# Designing a minibinder for a Cytophagales DUF302 protein

The target is a DUF302 domain-containing protein from Cytophagales, and the sequence used here may be a single domain of it.

Target sequence: MSDKNKIAEENYKESMHTPYALSRRYGSLTFEVAVQNVRDALNQMELKVVNHFNLHDHIQENLGKEINRYTILGACNAELALEALSTENKAGIMLPCNVIVQEMDNEGIIEVSVVDPTVTFSLAKNEKLTTMGTKAKERLHQILDHIEKSNVKL

The binder is a 73-residue minibinder.

Starting design: GIKFILTPLRMALFPPDDRQMEKKLLTVLDQLQKRKAAGGEKKDPYYGVYINRVKEQTRELLAKHGIKAEVVQ

The site on the target includes a helical stretch near the N-terminus (A8 to S15), the strand residues R25 and I109, loops at G27–S28 and D105–G108, and the C-terminal tail (S150 to L154). The binder meets it with helix 2, helix 3 and the loop between them.

Every structure here, and every gain, loss or tie, is computed rather than measured. Each mutant is made from the running best, initially the starting design, and its mutations are carried forward only if it improves on that design.

## Helix 3 and the end of helix 2

Would the P15D, Y47L mutant be expected to bind the target better or worse than the running best?

Prediction: Neither; about the same. Binder position 15 lies in a loop and makes no lasting contact as either proline or aspartate. In helix 3, Y47 rests against the target's N106 and hydrogen-bonds to it, while leucine does neither. That contact therefore seems dispensable here. The starting design stays.

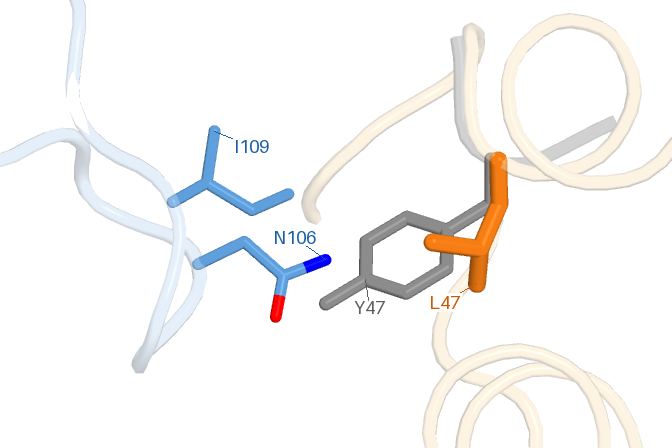
Y47L near the target's N106 and I109, with the old side chain gray, the new one orange and target residues blue. These views use one predicted model apiece and draw its polar contacts as dashes; the discussion ignores those that don't recur across predictions.

Would R35I with Y46R strengthen the binder's modelled grip on the target?

Prediction: No, it weakens the grip greatly, and no reliable bound arrangement emerges. In the running best, R35 in helix 2 hydrogen-bonds to the target's E107 backbone, and Y46 in helix 3 lies against the target's N11, Y12 and S15. Isoleucine cannot donate that bond, and arginine replaces a flat ring with a flexible, charged chain. Either could be responsible.

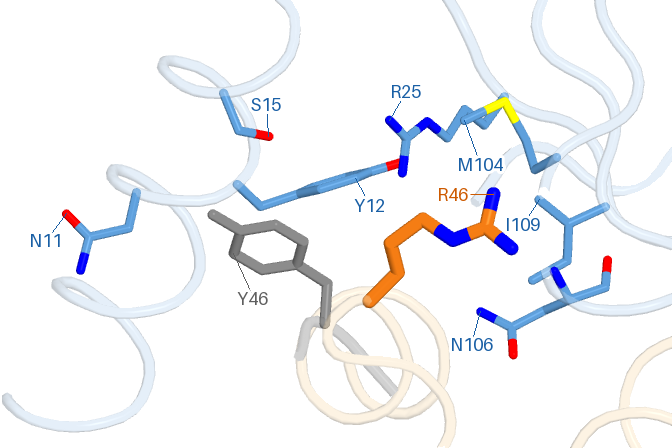
Y46R overlaid on the earlier design's pose, near target residues including N11, Y12 and S15.

Does the Y47Q, Q57L mutant lose predicted affinity for the target?

Prediction: Yes, a great deal is lost, and the binder cannot be placed with confidence. Q57, in helix 3, hydrogen-bonds to the backbone of the target's K153, which a leucine side chain cannot do. Since the Y47L mutant tolerates losing the tyrosine's contact with the target's N106, Q57L is the likelier cause, though Y47Q is not cleared.

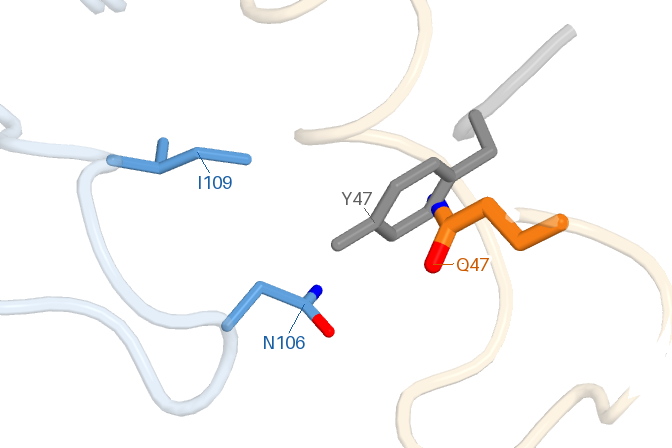
Y47Q overlaid on the earlier design's pose, beside the target's N106 and I109.

Would the L32R, R35S mutant be expected to bind better or worse than the running best?

Prediction: Worse. Both positions are in helix 2, where L32 only grazes the target's I109 and L154. The new R32 takes over the hydrogen bond to the target's E107 backbone, while the short S35 loses touch with the target. The binder's Y47 also stops leaning on the target's N106. Supplying the backbone bond from another position apparently does not make up for these changes.

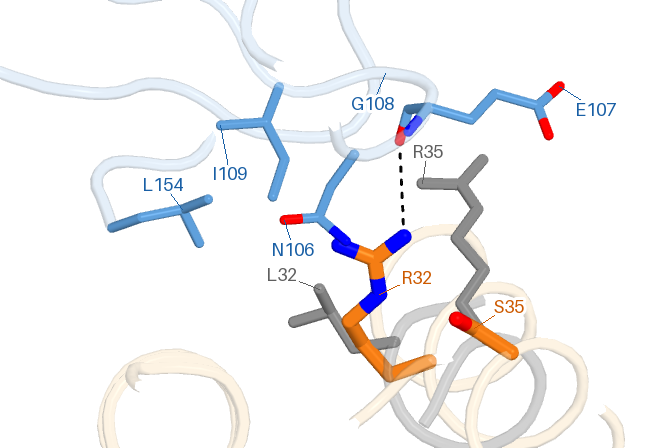
L32R and R35S with the target's N106, E107, G108, I109 and L154.

Would Y47L with R53H strengthen the modelled grip?

Prediction: No, binding stays roughly where it was. L47 again gives up the contact with the target's N106. In helix 3, R53 forms a salt bridge with the target's E9 but also sits near the like charge of its K13. Histidine hydrogen-bonds to E9 instead, while retaining contact with the target's Y12 and L154 and a bond to the L154 backbone. The salt bridge does not appear essential, and the starting design remains the running best.

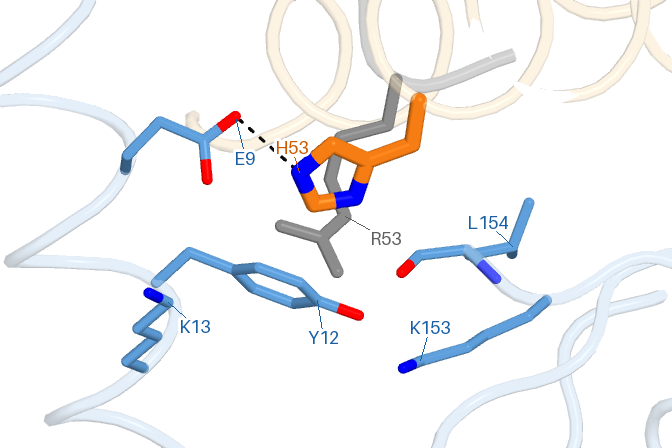
R53H among the target's E9, Y12, K13, K153 and L154.

## The faces of helices 2 and 3

Does the E22L, Q31R mutant lose predicted affinity?

Prediction: No, it gains affinity, and both helix 2 mutations are carried forward. Position 22 has no persistent target contact before or after. Q31 only brushes the target's G27, whereas the longer arginine hydrogen-bonds to its backbone. Glycine has no side chain to shield the main chain, so this bond is a plausible source of the gain, although E22L may contribute.

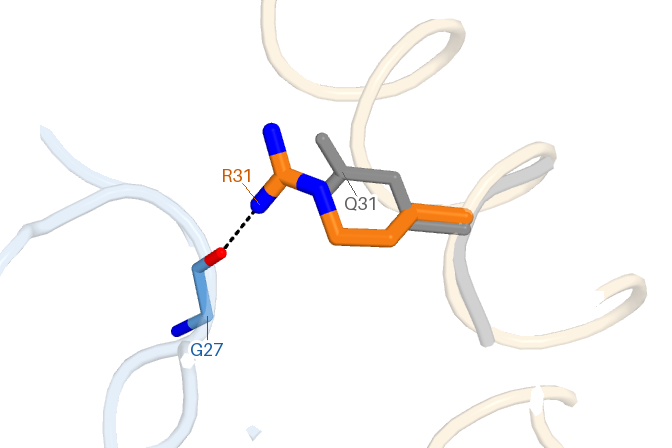
Q31R beside the target's G27.

Would the R35K, Y50I mutant be expected to bind better or worse than the running best?

Prediction: Worse. Y50, in helix 3, touches the target's Y12, I109 and L154 and hydrogen-bonds to its R25. Isoleucine keeps only Y12 and L154, probably because it is shorter and lacks a hydroxyl. K35 leaves the target's E107 for the D105 backbone and N106. Helix 2 contacts also rearrange, with the binder's R31 switching from the backbone of the target's G27 to that of S28.

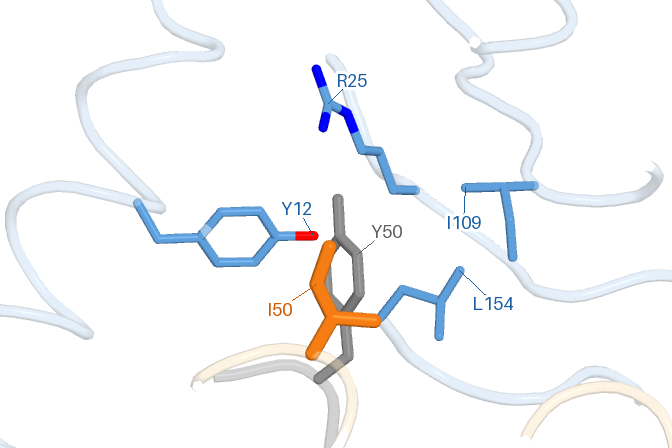
Y50I with the target's Y12, R25, I109 and L154.

Would V28I with Y50A strengthen the modelled grip?

Prediction: No, it weakens the grip sharply, leaving no trustworthy model of the complex. The binder's V28, in helix 2, fits against the target's G27, S28 and V152, where an extra carbon might crowd it. Alanine at 50 removes both the ring and the hydroxyl that engage the target. That larger change is the more obvious suspect, but the two are not separated.

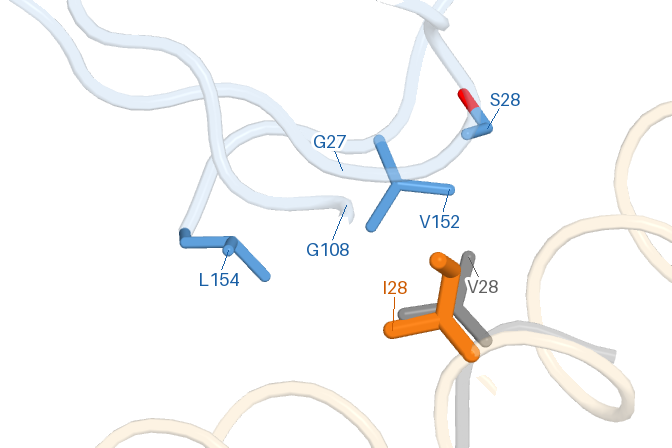
V28I near the target's G27, S28, G108, V152 and L154.

Does the L32F, Y46V mutant lose predicted affinity?

Prediction: Yes, affinity is lost. F32 settles against the target's I109 and L154, which leucine hardly reaches. V46, however, retains only the target's Y12 and lets go of N11 and S15, and the binder's Y47 loses its hydrogen bond to the target's N106. Poorer coverage of the target helix may outweigh the added hydrophobic contact, or the larger F32 may itself be a burden.

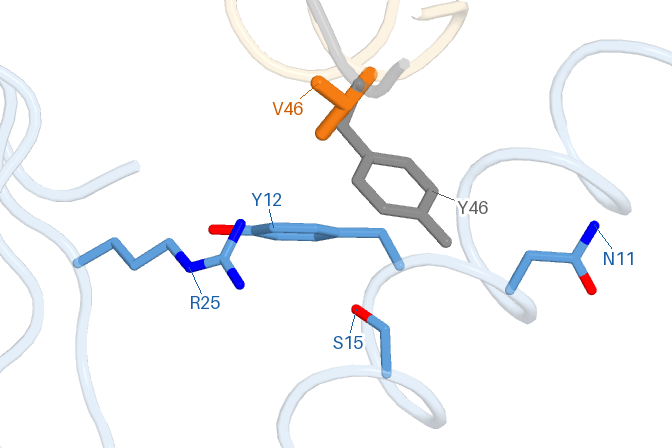
Y46V with the target's N11, Y12, S15 and R25.

Would the Y47N, R53I mutant be expected to bind better or worse than the running best?

Prediction: Better, and both mutations are carried forward. The compact N47 keeps a hydrogen bond to the target's N106, and the binder's R35 now bonds to N106 too. I53 gives up the salt bridge to the target's E9 and the bond to its L154 backbone, but still nestles against Y12 and L154. An uncharged, hydrophobic side chain plausibly suits those neighbors and avoids repelling the target's K13. Neither mutation can take the credit alone.

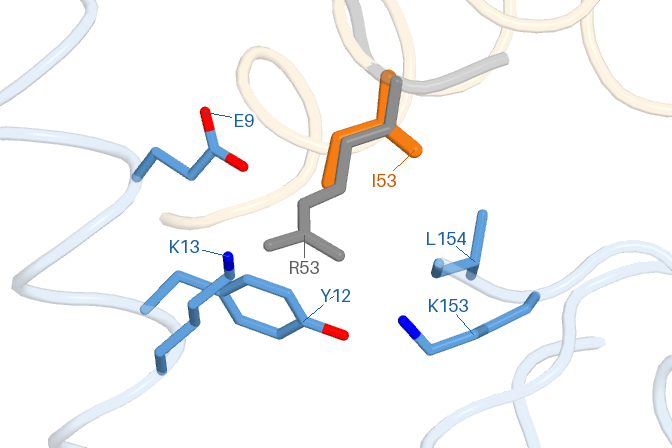
R53I among the target's E9, Y12, K13, K153 and L154.

Would R35N with K43S strengthen the modelled grip?

Prediction: No, binding stays roughly where it was, and the running best is unchanged. R35 touches and hydrogen-bonds to the target's N106 and E107, while asparagine only skims N106. In the binder's loop, serine drops the faint contact of K43 with the target's D105. The contacts do not explain why these losses cost so little, but arginine at 35 seems replaceable in this setting.

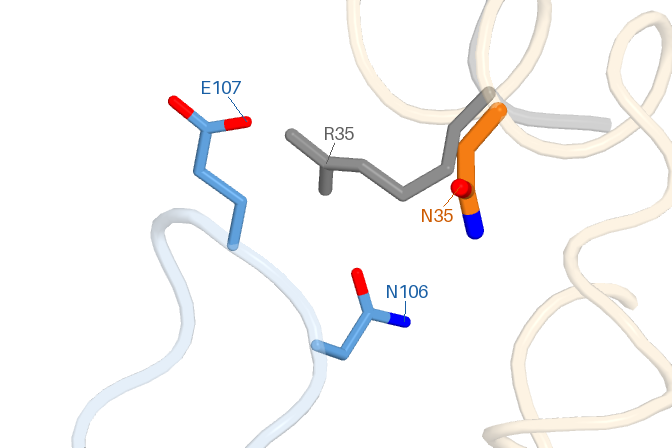
R35N beside the target's N106 and E107.

## The target's tail and the binder's scaffold

Does the L25A, Y50P mutant lose predicted affinity?

Prediction: Yes, the loss is large, and no dependable binding mode is found. The binder's L25, in helix 2, covers V152 in the target's tail, and alanine offers far less hydrophobic surface. Proline at 50 removes the tyrosine's contacts with the target's Y12, R25, I109 and L154. Lacking a backbone NH, it may also distort helix 3.

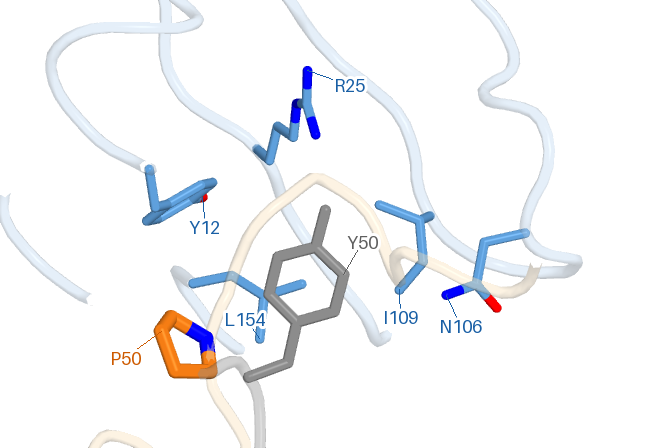
Y50P overlaid on the earlier design's pose, with the target's Y12, R25, N106, I109 and L154.

Would the M21F, K24G mutant be expected to bind better or worse than the running best?

Prediction: Far worse, and the binder shifts on the target. In helix 2, M21 lies against the target's S150 and N151, while K24 touches its S28 and hydrogen-bonds to its S150 backbone. F21 and G24 make only glancing contact with the tail. The rigid ring may fit less well than flexible methionine, and glycine both removes the bonding side chain and tends to loosen helices.

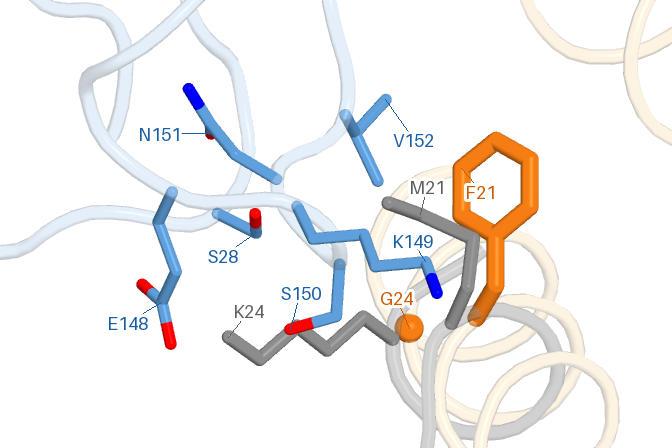
M21F and K24G with the target's S28 and E148 through V152.

Would R31Y with L32P strengthen the modelled grip?

Prediction: No, it weakens the grip severely, and the binder's placement becomes uncertain. Tyrosine replaces the arginine that bonds to the target's G27 backbone. L32 has only a marginal contact with the target's I109, so any harm from proline more likely comes from disrupting helix 2, which presents several contact residues.

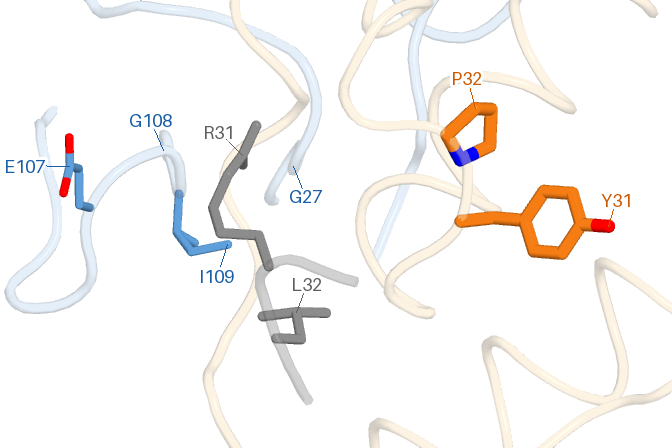
R31Y and L32P overlaid on the earlier design's pose, near the target's G27, E107, G108 and I109.

Does the R10Q, E70K mutant lose predicted affinity?

Prediction: No, it gains affinity, and both mutations are carried forward. Binder position 10 is in helix 1 and position 70 is in strand 2, and neither holds a contact with the target before or after. The contacts offer no explanation. An effect on the binder's own fold or charge distribution is possible.

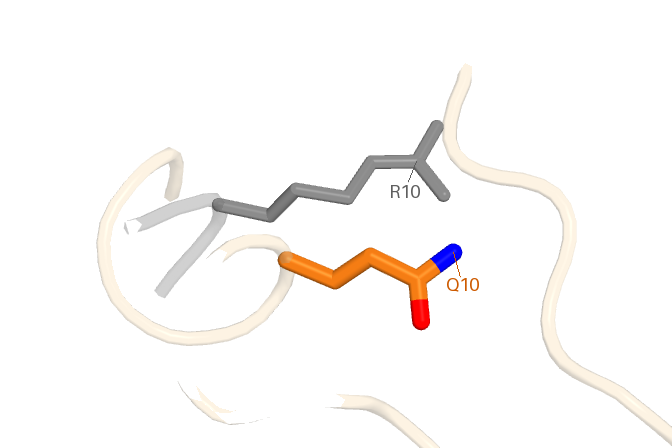
R10Q, with no target residue close enough to be drawn.

## Around the loop between helices 2 and 3

Would the L32F, Y46F mutant be expected to bind better or worse than the running best?

Prediction: Far worse, with no convincing bound structure. Y46 rests on the target's Y12 and S15, and phenylalanine removes only its hydroxyl, which may suit this partly polar surface. L32 lightly touches the target's N106 and I109, and a bulky ring could crowd them. L32F also appears in the earlier Y46V mutant, so neither loss can be pinned on position 46 alone.

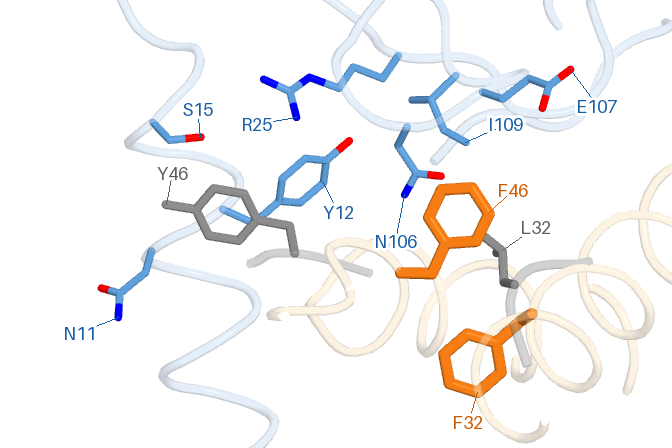
Y46F and L32F overlaid on the earlier design's pose, near target residues including Y12, S15, N106 and I109.

Would L25E with D44E strengthen the modelled grip?

Prediction: No, it weakens the grip. In the binder's loop, D44 touches and hydrogen-bonds to the target's N106. The longer glutamate loses this and only brushes the target's D105, suggesting that length matters even when charge is kept. E25 still meets the target's V152 but brings a charge to a hydrophobic partner. New contacts with V152 from the binder's M21 and V54 do not appear to compensate.

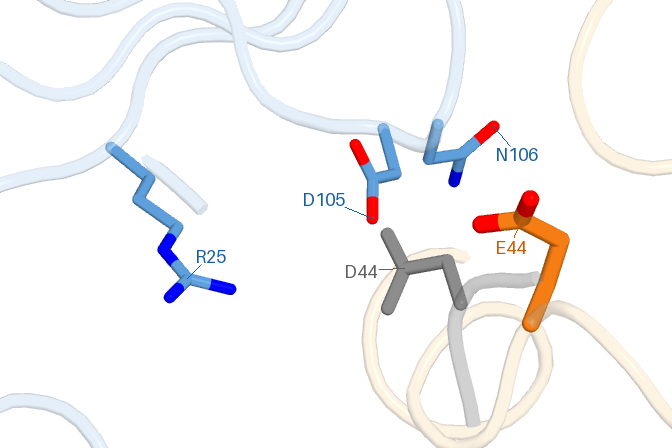
D44E with the target's R25, D105 and N106.

Does the M21V, R35K mutant lose predicted affinity?

Prediction: Yes, affinity is lost. The short V21 no longer reaches the target's S150 and N151. K35 preserves the hydrogen bonds to the target's N106 and E107 backbone, though it fits less closely against N106, and the binder's R31 adds bonds to the target's E107 and G108 backbone. With that region still engaged, the lost tail contact is the likelier cause.

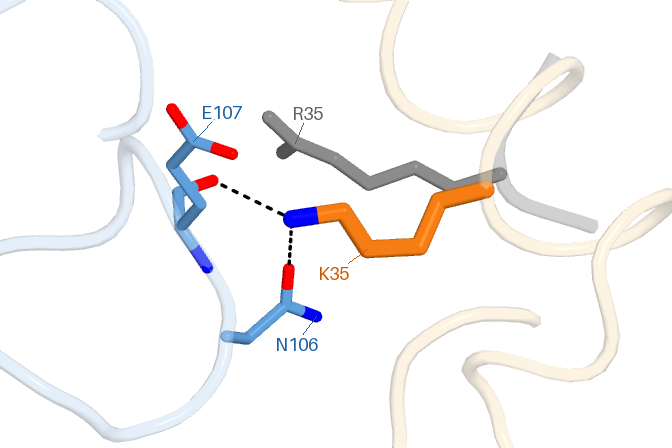
R35K beside the target's N106 and E107.

Would the K24L, Y46I mutant be expected to bind better or worse than the running best?

Prediction: Far worse, and the complex cannot be modelled reliably. Leucine cannot reproduce the hydrogen bond from K24 to the target's S150 backbone, and branched isoleucine lacks the flat ring that Y46 lays against the target's Y12 and S15. Both changes could contribute, and neither is kept.

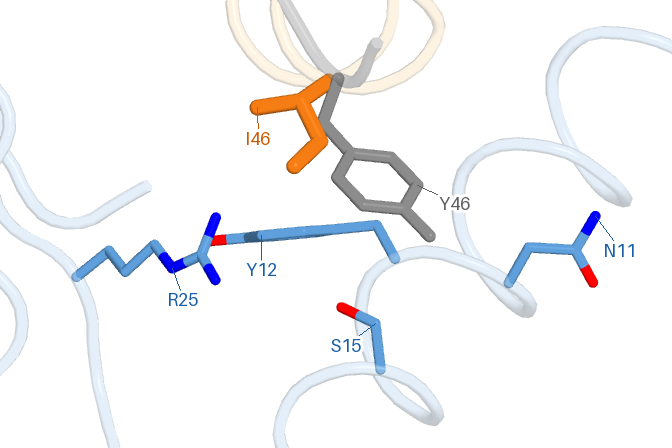
Y46I overlaid on the earlier design's pose, with the target's N11, Y12, S15 and R25.

## What the target wants from a binder

The best design overall carries R10Q, E22L, Q31R, Y47N, R53I and E70K. It is predicted to bind far better than the starting design, with a confidently modelled interface.

Final design: GIKFILTPLQMALFPPDDRQMLKKLLTVLDRLQKRKAAGGEKKDPYNGVYINIVKEQTRELLAKHGIKAKVVQ

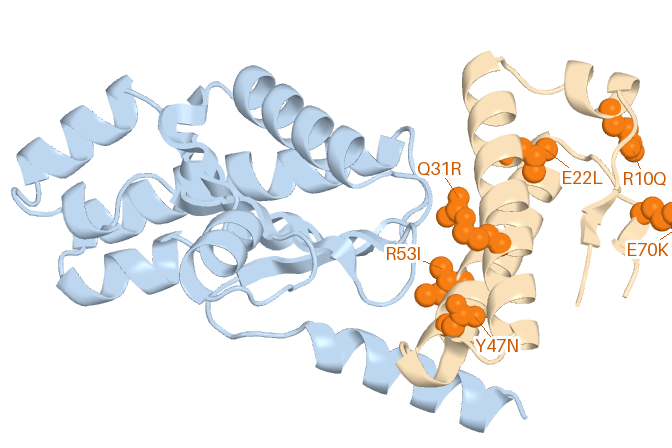
The whole final complex, with the target pale blue, the binder pale orange and side chains that differ from the start as orange spheres.

Because the mutations come in pairs, the preferences at single positions are inferences. In helix 3, the predictions favor tyrosine at 46 and 50 and hydrophobic residues at 49 and 53, all gathered around the target's Y12. Y50 also spans the target's I109 and L154 and bonds to its R25. Every mutant that replaces Y46 or Y50 fares worse, whereas the salt bridge from position 53 can go.

Along the target's tail and its G27–S28 loop, the predictions favor the binder's M21, L25 and V28 for close nonpolar contact, with K24, R31 and Q57 bonding to exposed backbone. At the target's N106 and E107, they favor the short polar D44 and N47 together with R35, although positions 35 and 47 tolerate some alternatives.

The changes to avoid, on these predictions, are proline or glycine in the contact helices, shorter side chains at 21, 25 or 50, added bulk at 32, charge at 25, a longer acid at 44, and hydrophobic replacements for the residues that bond to the target's backbone at 24, 31, 35 and 57.